# Fitting a Minibinder to an Arginine Phosphatase

A surface that mixes carboxylates with aromatic rings poses a chemical problem: a binder must cover the nonpolar groups without leaving the charges short of partners. One such site lies on the low molecular weight protein arginine phosphatase of Syntrophoarchaeum, the target of a 69-residue minibinder. Every structure and change in binding described here was predicted by computation, and none was measured.

Target sequence: MSGKMIVFVCYGNMCRSPMAEGILRSRVDGDIRVLSAGIGAVDGGAHPYAIKAMEELGIDITDHRRRPLERWMVEEASYIFALDEYVYDVLASEFNLSSRLHTLKGFAYGVDEPLGVFDPYGEGLDAFRACRDEIAELIEKAIERGLLDQAVQAHSMQKQH

Starting binder: QSRYPFLRNPLFYPFYADAMNRARKENLSEEEFRRLLEELKREYGMGSEEEQEFLMKVFRIFQRWKRFQ

Here is the predicted structure of the unmutated complex.
Amino acid sequence: MSGKMIVFVCYGNMCRSPMAEGILRSRVDGDIRVLSAGIGAVDGGAHPYAIKAMEELGIDITDHRRRPLERWMVEEASYIFALDEYVYDVLASEFNLSSRLHTLKGFAYGVDEPLGVFDPYGEGLDAFRACRDEIAELIEKAIERGLLDQAVQAHSMQKQH
Amino acid sequence: QSRYPFLRNPLFYPFYADAMNRARKENLSEEEFRRLLEELKREYGMGSEEEQEFLMKVFRIFQRWKRFQ
């Protein structure tokens, strides 16, 4: 009886990873834990433009608080999704993650090479909307590739006549 | 070198983000990106050996990204 834990990691935990967390959390039930963190996070919440862009999808991230990626998250996660190549390289160099570490975009496209989502920080609201839309599309592709597949599904296959 | 502690330097991430965002917006070629890195290197005042290793890392990230365009 262990659930999956999925962690999105960007640099600041202010723009991309809070949006990814909110989007995936809106698509799953309580058996899957969804978190986000940053490798350079400081105090604060999600960026105001991230909050507004997510509210347009009906997803409330106003309670988000930036937090650093901690070792326990790395140790417990089933998947760690870096939002860009820089973050991917930091995590790969600091931890022995092997097959659990991906970029979100690389995982979604089914490629081993790390691929990034651009950082909208310092840009206008439309850049945040574009970033949100890309992340939503990547999460949909990741789900189609089996991100949410679980052992529960395997157990239920034995009930057929 | 299996570890890159310099990637934790908070001054390096803005350089990386700026370079990659420009590369994506303008669909830069490898040669155009090399020129961009030289321009940004001057703007940021980079010259140390650690900073050169960082620049090579950014270039490698661009090459990976470009391969999948």

In the starting model, binder loop residues L7 and R8 lay against target V90. On binder helix 1, Y13 hydrogen-bonded to target R16, D84 and D119, while binder R24 rested on target F118. Helix 3 supplied basic partners for target D89 and E113. Each step made replacements in the running best, initially this design.

## Step 1. K57R, W65R and F68Y

With these three replacements made, binding was predicted to be poorer. Binder R57 kept the salt bridge to target D89, and binder R65 gained one to target E85. However, the pose shifted, and binder residue 68 left target V111, E113 and L115. The added ion pair apparently did not repay the losses, though no single replacement could be blamed.

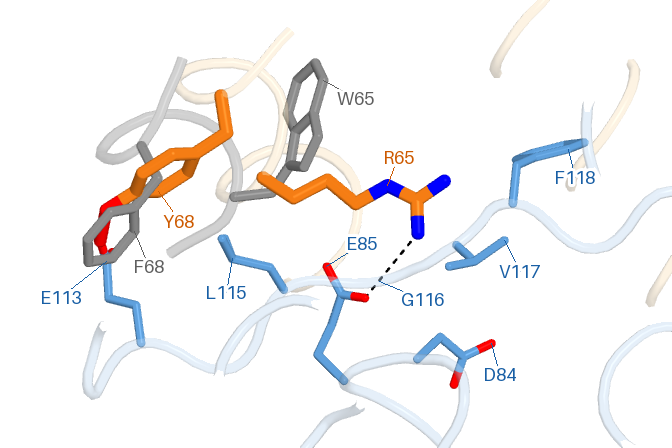
W65R and F68Y near target E85, E113 and L115, with old side chains gray, new ones orange and target residues blue. Each close-up shows one of several predicted models, with close polar atoms joined by dashes; the text goes by what most predictions agree on, which may be fewer bonds.

## Step 2. W65R

With W65R alone in place, the modelled binder engaged the target far worse than the running best did. The tryptophan had only grazed target E85, whereas arginine hydrogen-bonded to the backbone of target G116. The pose moved, and binder R8 lost its bond to target I39, suggesting that even a lightly engaged residue could influence how the whole binder sat.

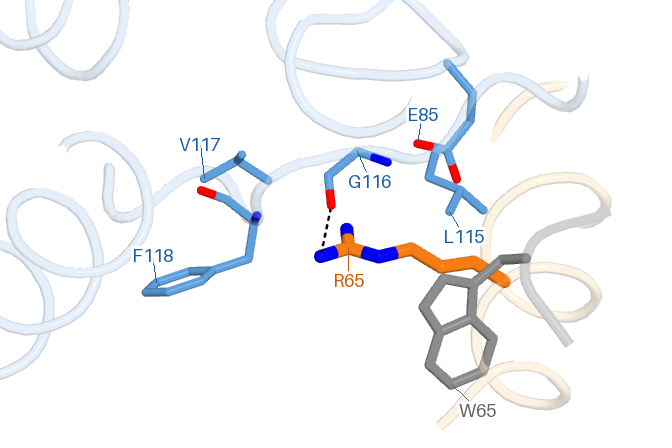
W65R beside target E85, L115 and G116.

## Step 3. Y16G, R64E and F68L

Scoring placed this trio far below the running best in predicted binding. No reliable pose emerged, so any explanation rested on the old contacts. Glycine removed a ring that had covered target D84 and Y86, glutamate reversed a charge paired with target D89, and leucine shrank the group beside target L115. Any of these could have contributed.

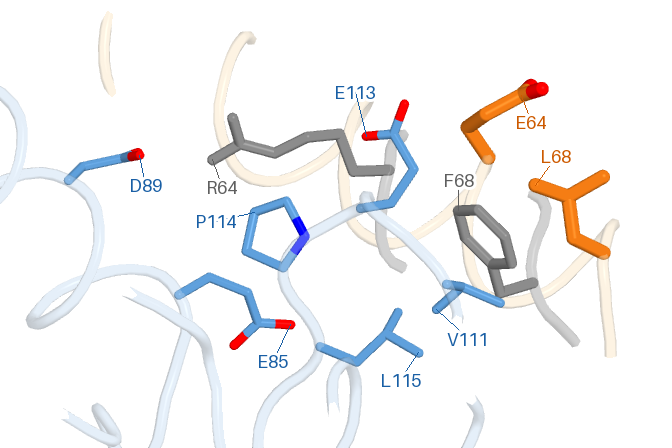
F68L and R64E laid onto the earlier pose, near target D89, E113, P114 and L115.

## Step 4. L7F, Y16E and F68L

Once these replacements were made, binding was expected to be much poorer. The binder could not be placed with confidence. Phenylalanine may have crowded the space that binder L7 filled against target Y86, D89 and V90, and glutamate at binder position 16 would have faced the like charges of target D84 and E85.

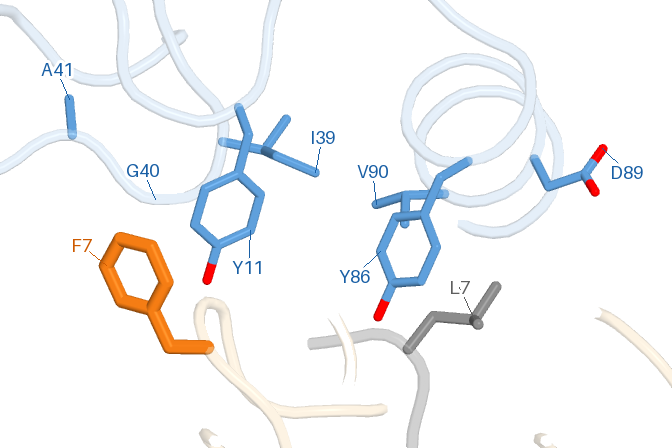
L7F superimposed on the earlier pose, among target I39, Y86, D89 and V90.

## Step 5. A17Q

With A17Q in place, the target was predicted to be engaged about as well as by the running best. The helix 1 alanine had scarcely reached target D119. Glutamine lay against it and hydrogen-bonded to the backbone of target Y121, but the cost of desolvating and ordering the amide may have cancelled the gain. Alanine stayed.

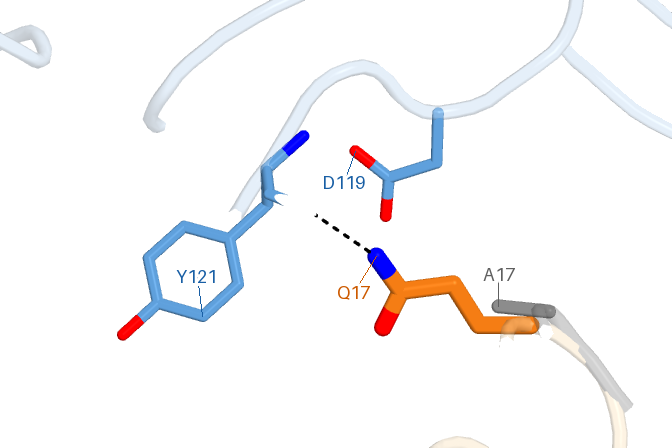
A17Q beside target D119 and Y121.

## Step 6. Y13W, R24A and R64H

Computed scoring put these replacements far below the running best, and no dependable pose was found. Tryptophan lacked the hydroxyl suited to the polar cluster of target R16, D84 and D119. Alanine offered little to target F118, and histidine, usually neutral, was an unlikely ionic partner for target D89. These possible costs could not be separated.

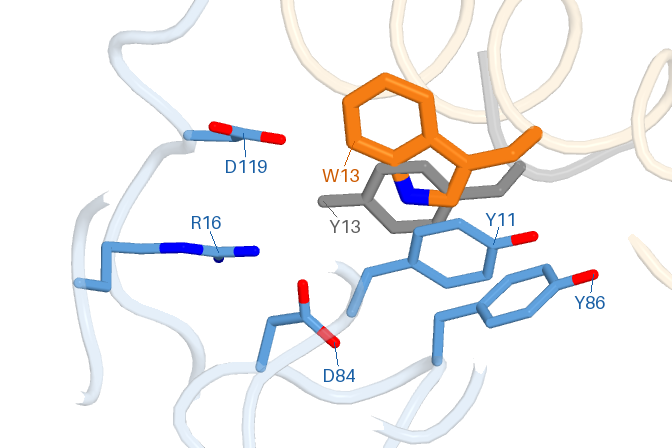
Y13W laid onto the earlier pose, among target Y11, R16, D84, Y86 and D119.

## Step 7. Y13E

When Y13E was made alone, predicted binding was far poorer. Glutamate still touched target Y11, but it lost the tyrosine's hydrogen bonds and its contact with target Y86, and it brought a negative charge close to target D119. Although the pocket contained target R16, it appeared to suit a neutral phenol much better than another carboxylate.

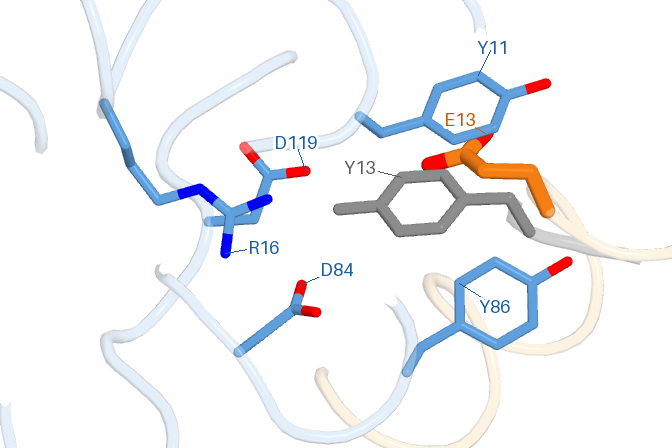
Y13E among target Y11, R16, D84, Y86 and D119.

## Step 8. Y16M, N27G and F68Y

Carrying these replacements, the modelled binder engaged the target about as well as the running best, which was retained. In a shifted pose, binder M16 lay against target Y11 and Y86 without the former bond to target E85. Binder Y68 hydrogen-bonded to target E113, and binder loop position 27 stayed out of contact. Methionine may have supplied enough nonpolar surface to stand in for the ring.

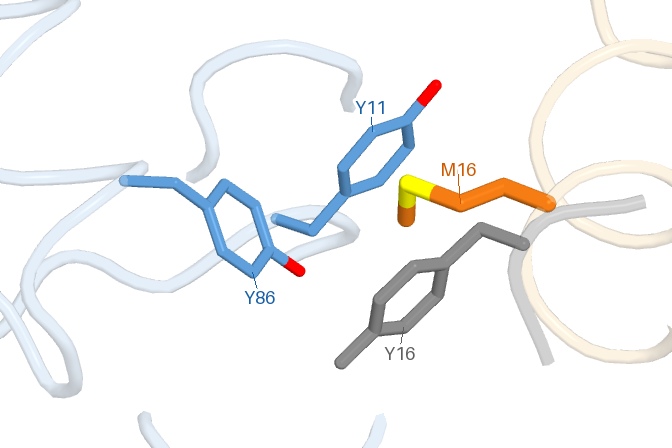
Y16M near target Y11 and Y86, with the old binder laid onto the new pose.

## Step 9. S2A, F12Y and F68Y

Scoring placed this set above the running best in predicted binding, and all three replacements were carried forward. On binder helix 1, Y12 settled against target Y86, which phenylalanine had only brushed. Binder Y68 kept the contacts with target V111, E113 and L115, and binder residue 2 remained peripheral. Closer aromatic packing was a plausible cause, but it was not isolated.

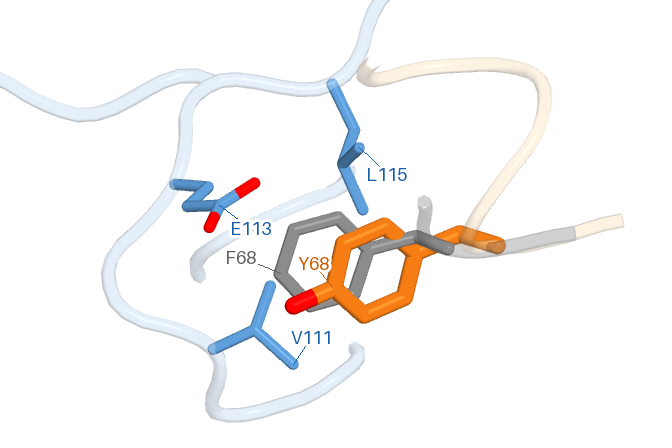
F68Y beside target V111, E113 and L115.

## Step 10. K25R

With K25R made, binding was expected to be comparable, and lysine was kept. Arginine preserved the salt bridge from helix 1 to target E123 and added some packing against that residue. Either cation seemed adequate here.

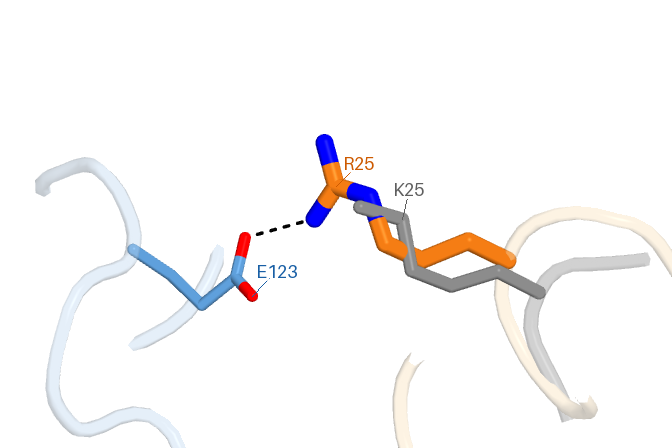
K25R beside target E123.

## Step 11. R24L

With R24L in place, predicted engagement was far worse than for the running best, and the binder had no trustworthy pose. The arginine had rested on target F118, a contact that might seem to invite leucine. Its longer reach or its flat, charged guanidinium group may have supplied something that a short, branched hydrocarbon could not.

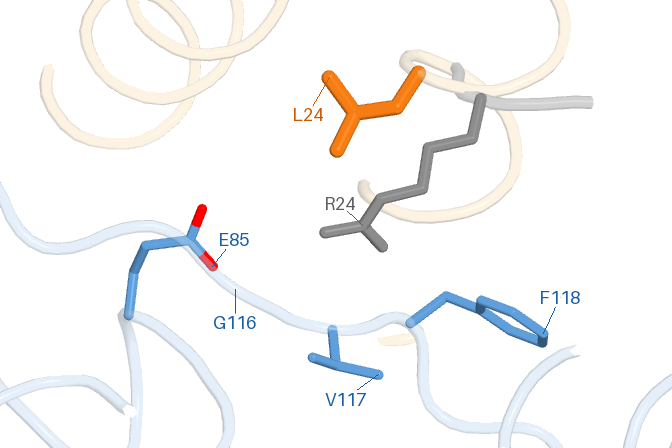
R24L laid onto the earlier pose, near target E85, G116, V117 and F118.

## Step 12. N9D

Scoring of N9D gave a prediction level with the running best, so asparagine remained. Both side chains at this loop position only skimmed target Y86. A new backbone hydrogen bond between binder Y13 and target Y86 brought no evident benefit, and the added charge was probably too peripheral to matter.

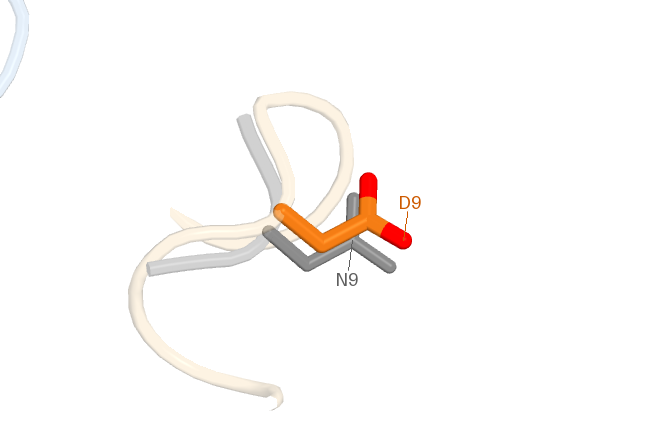
N9D, with no target residue near enough to be drawn.

## Step 13. Y12W

When Y12W was made, computed binding was comparable, and tyrosine was retained. Tryptophan leaned on target Y86 as tyrosine had. The larger ring found no further partner, which may explain why the extra surface earned nothing.

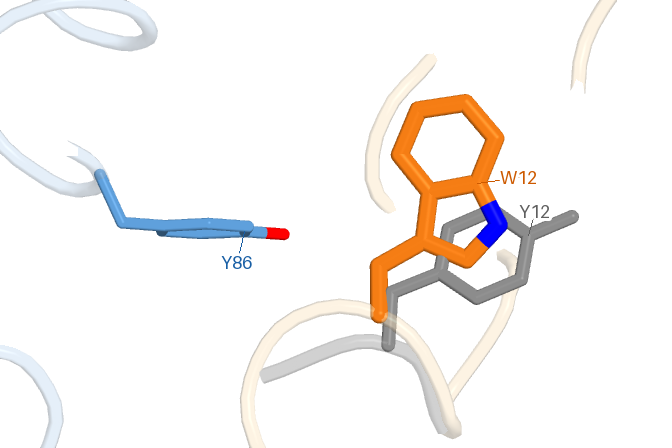
Y12W beside target Y86.

## Step 14. P5A, N21Q and K57R

With these three in place, the target was predicted to be engaged better, and the variant became the running best. Binder Q21 kept the bond to the backbone of target D119 and also reached target E123 and the backbone of target Y121. Binder R57 bridged target E85 as well as D89, while binder A5 just grazed target S93. Longer polar side chains may have outweighed losses such as the salt bridge of binder K25, though the credit could not be divided.

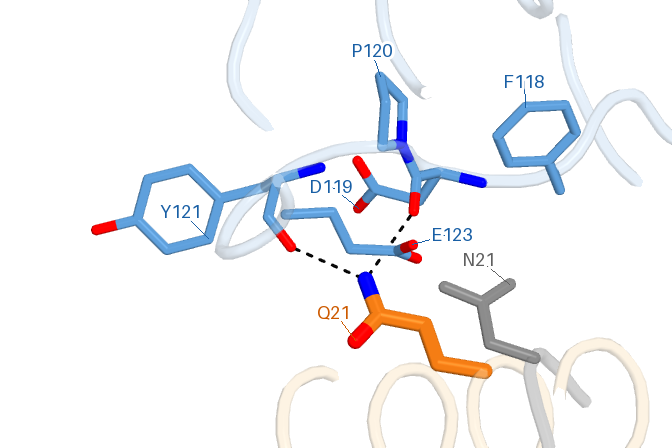
N21Q near target D119, Y121 and E123.

## Step 15. W65R

Scored in this new background, W65R fell below the running best in predicted binding. Neither side chain held a lasting contact with the target, so local contacts did not explain the result. Elsewhere on helix 3, packing against target E85 passed from binder I61 and R64 to binder V58, hinting at an indirect effect.

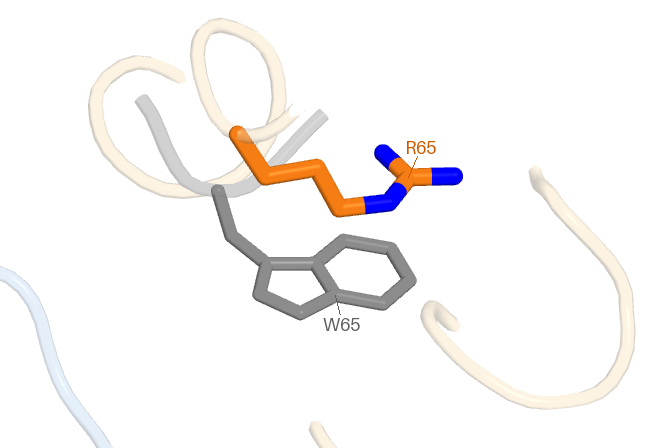
W65R with the old binder laid onto the new pose and no target residue close enough to draw.

## Step 16. Y12A, Q21M and Y68R

After these replacements, binding was expected to be far poorer. Binder M21 touched target F118 and E123 but lacked the amide that had bonded to the target backbone. Binder R68 gave up the ring's contacts with target E113 and L115, while binder A12 met target Y86 in a shifted pose. The lost bonds and the lost packing were both plausible causes.

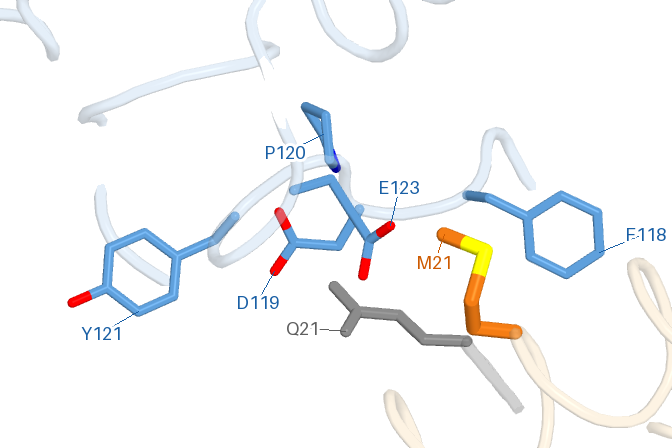
Q21M near target F118, D119, Y121 and E123.

## Step 17. N9H, Y12H and F54M

With this set in place, modelled engagement was far worse than for the running best. All three original binder residues had lain at the fringe of target Y86, and the variant yielded no credible pose. Such light contacts did not account for so large a loss.

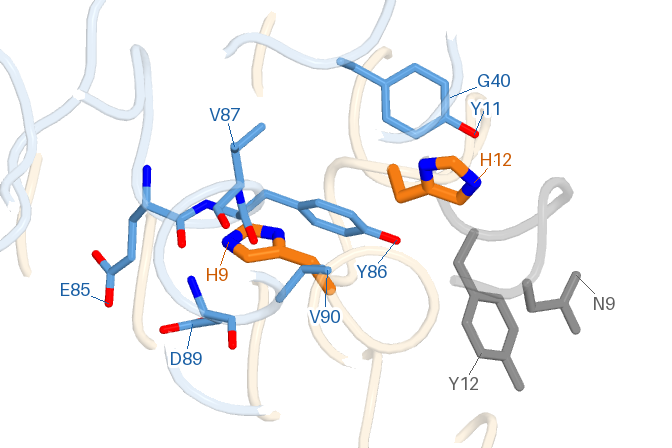
N9H and Y12H laid onto the earlier pose, near target Y11, Y86 and V90.

## Step 18. F54Y

Scoring of F54Y placed it above the running best in predicted binding, and it was carried forward. The helix 3 phenylalanine had hardly met target Y86, whereas tyrosine lay against target D89 and hydrogen-bonded to it. A hydroxyl is a good donor to a carboxylate, which probably helped. The pose also shifted, and binder K25 regained its salt bridge to target E123, so the benefit may not have been wholly local.

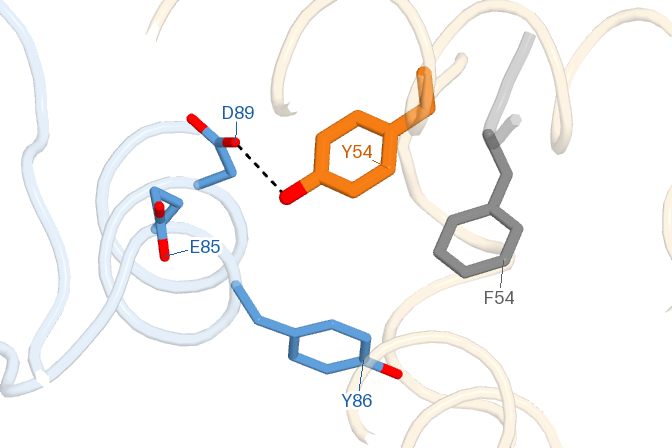
F54Y near target E85, Y86 and D89, with the old binder laid onto the new pose.

## Step 19. A17Q, S48T and W65R

With these replacements made, binding was predicted to be poorer. Binder W65 had by now come to cover target V111 and L115 and to hydrogen-bond with target E113, whereas arginine made only glancing contacts. Binder Q17 gained bonds to target D119 and Y121, and binder T48 stayed clear of the target. Given the earlier single replacements, W65R was the likeliest cause.

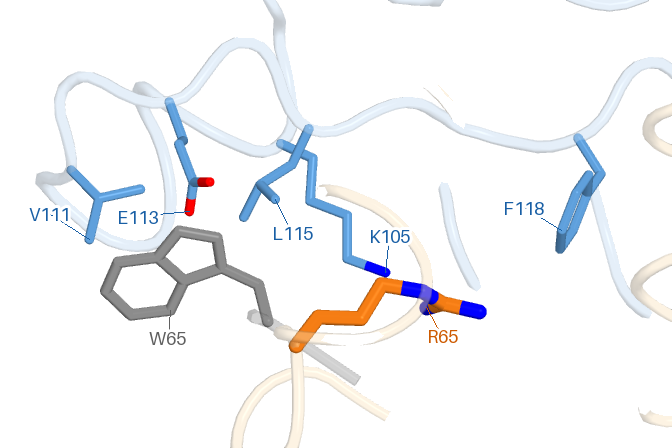
W65R near target K105, V111, E113, L115 and F118.

## The resulting design

The overall best was the design from step 18, which carried S2A, P5A, F12Y, N21Q, F54Y, K57R and F68Y. It was predicted to bind far better than the starting design, and its interface was modelled with confidence.

Final binder: QARYAFLRNPLYYPFYADAMQRARKENLSEEEFRRLLEELKREYGMGSEEEQEYLMRVFRIFQRWKRYQ

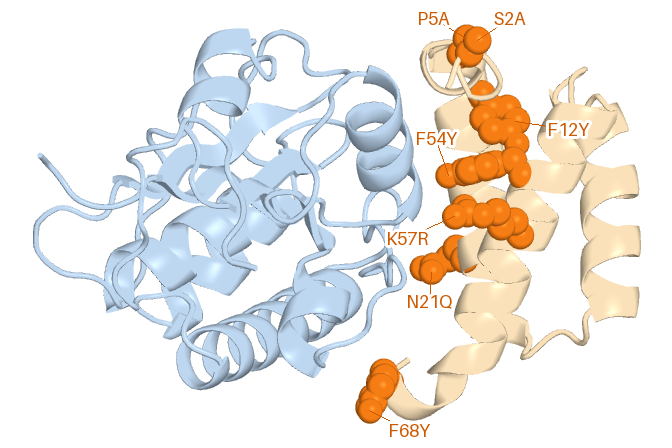
The whole final complex, with the target pale blue, the binder pale orange and side chains that differ from the start as orange spheres.

## What the target wants from a binder

On binder helix 1, the predictions favored tyrosine at position 13, where it joined ring packing to hydrogen bonds with target R16 and D119, and arginine at 24 against target F118. Binder positions 12 and 16 covered target Y86 with more latitude: the first accepted tyrosine or tryptophan, and the second tyrosine or, alongside other replacements, methionine. Either lysine or arginine served at binder position 25, opposite target E123. Binder L7 and R8 held the loop against target V90, though neither was tested alone.

On binder helix 3, the predictions favored tyrosine at 54 facing target D89, and tryptophan at 65, which finally lay over target V111 and L115. Binder R57 and R64 paired with target D89 and E113. Support for binder Q21, R57 and Y68 came only from combined replacements.

The clearest choices to avoid in the binder were glutamate at 13, leucine at 24 and arginine at 65, with weaker evidence against acids at 16 and 64. Extra positive charge was not enough on this acidic site. The predictions favored aromatic side chains that could also donate hydrogen bonds, with cations placed where a partner was within reach.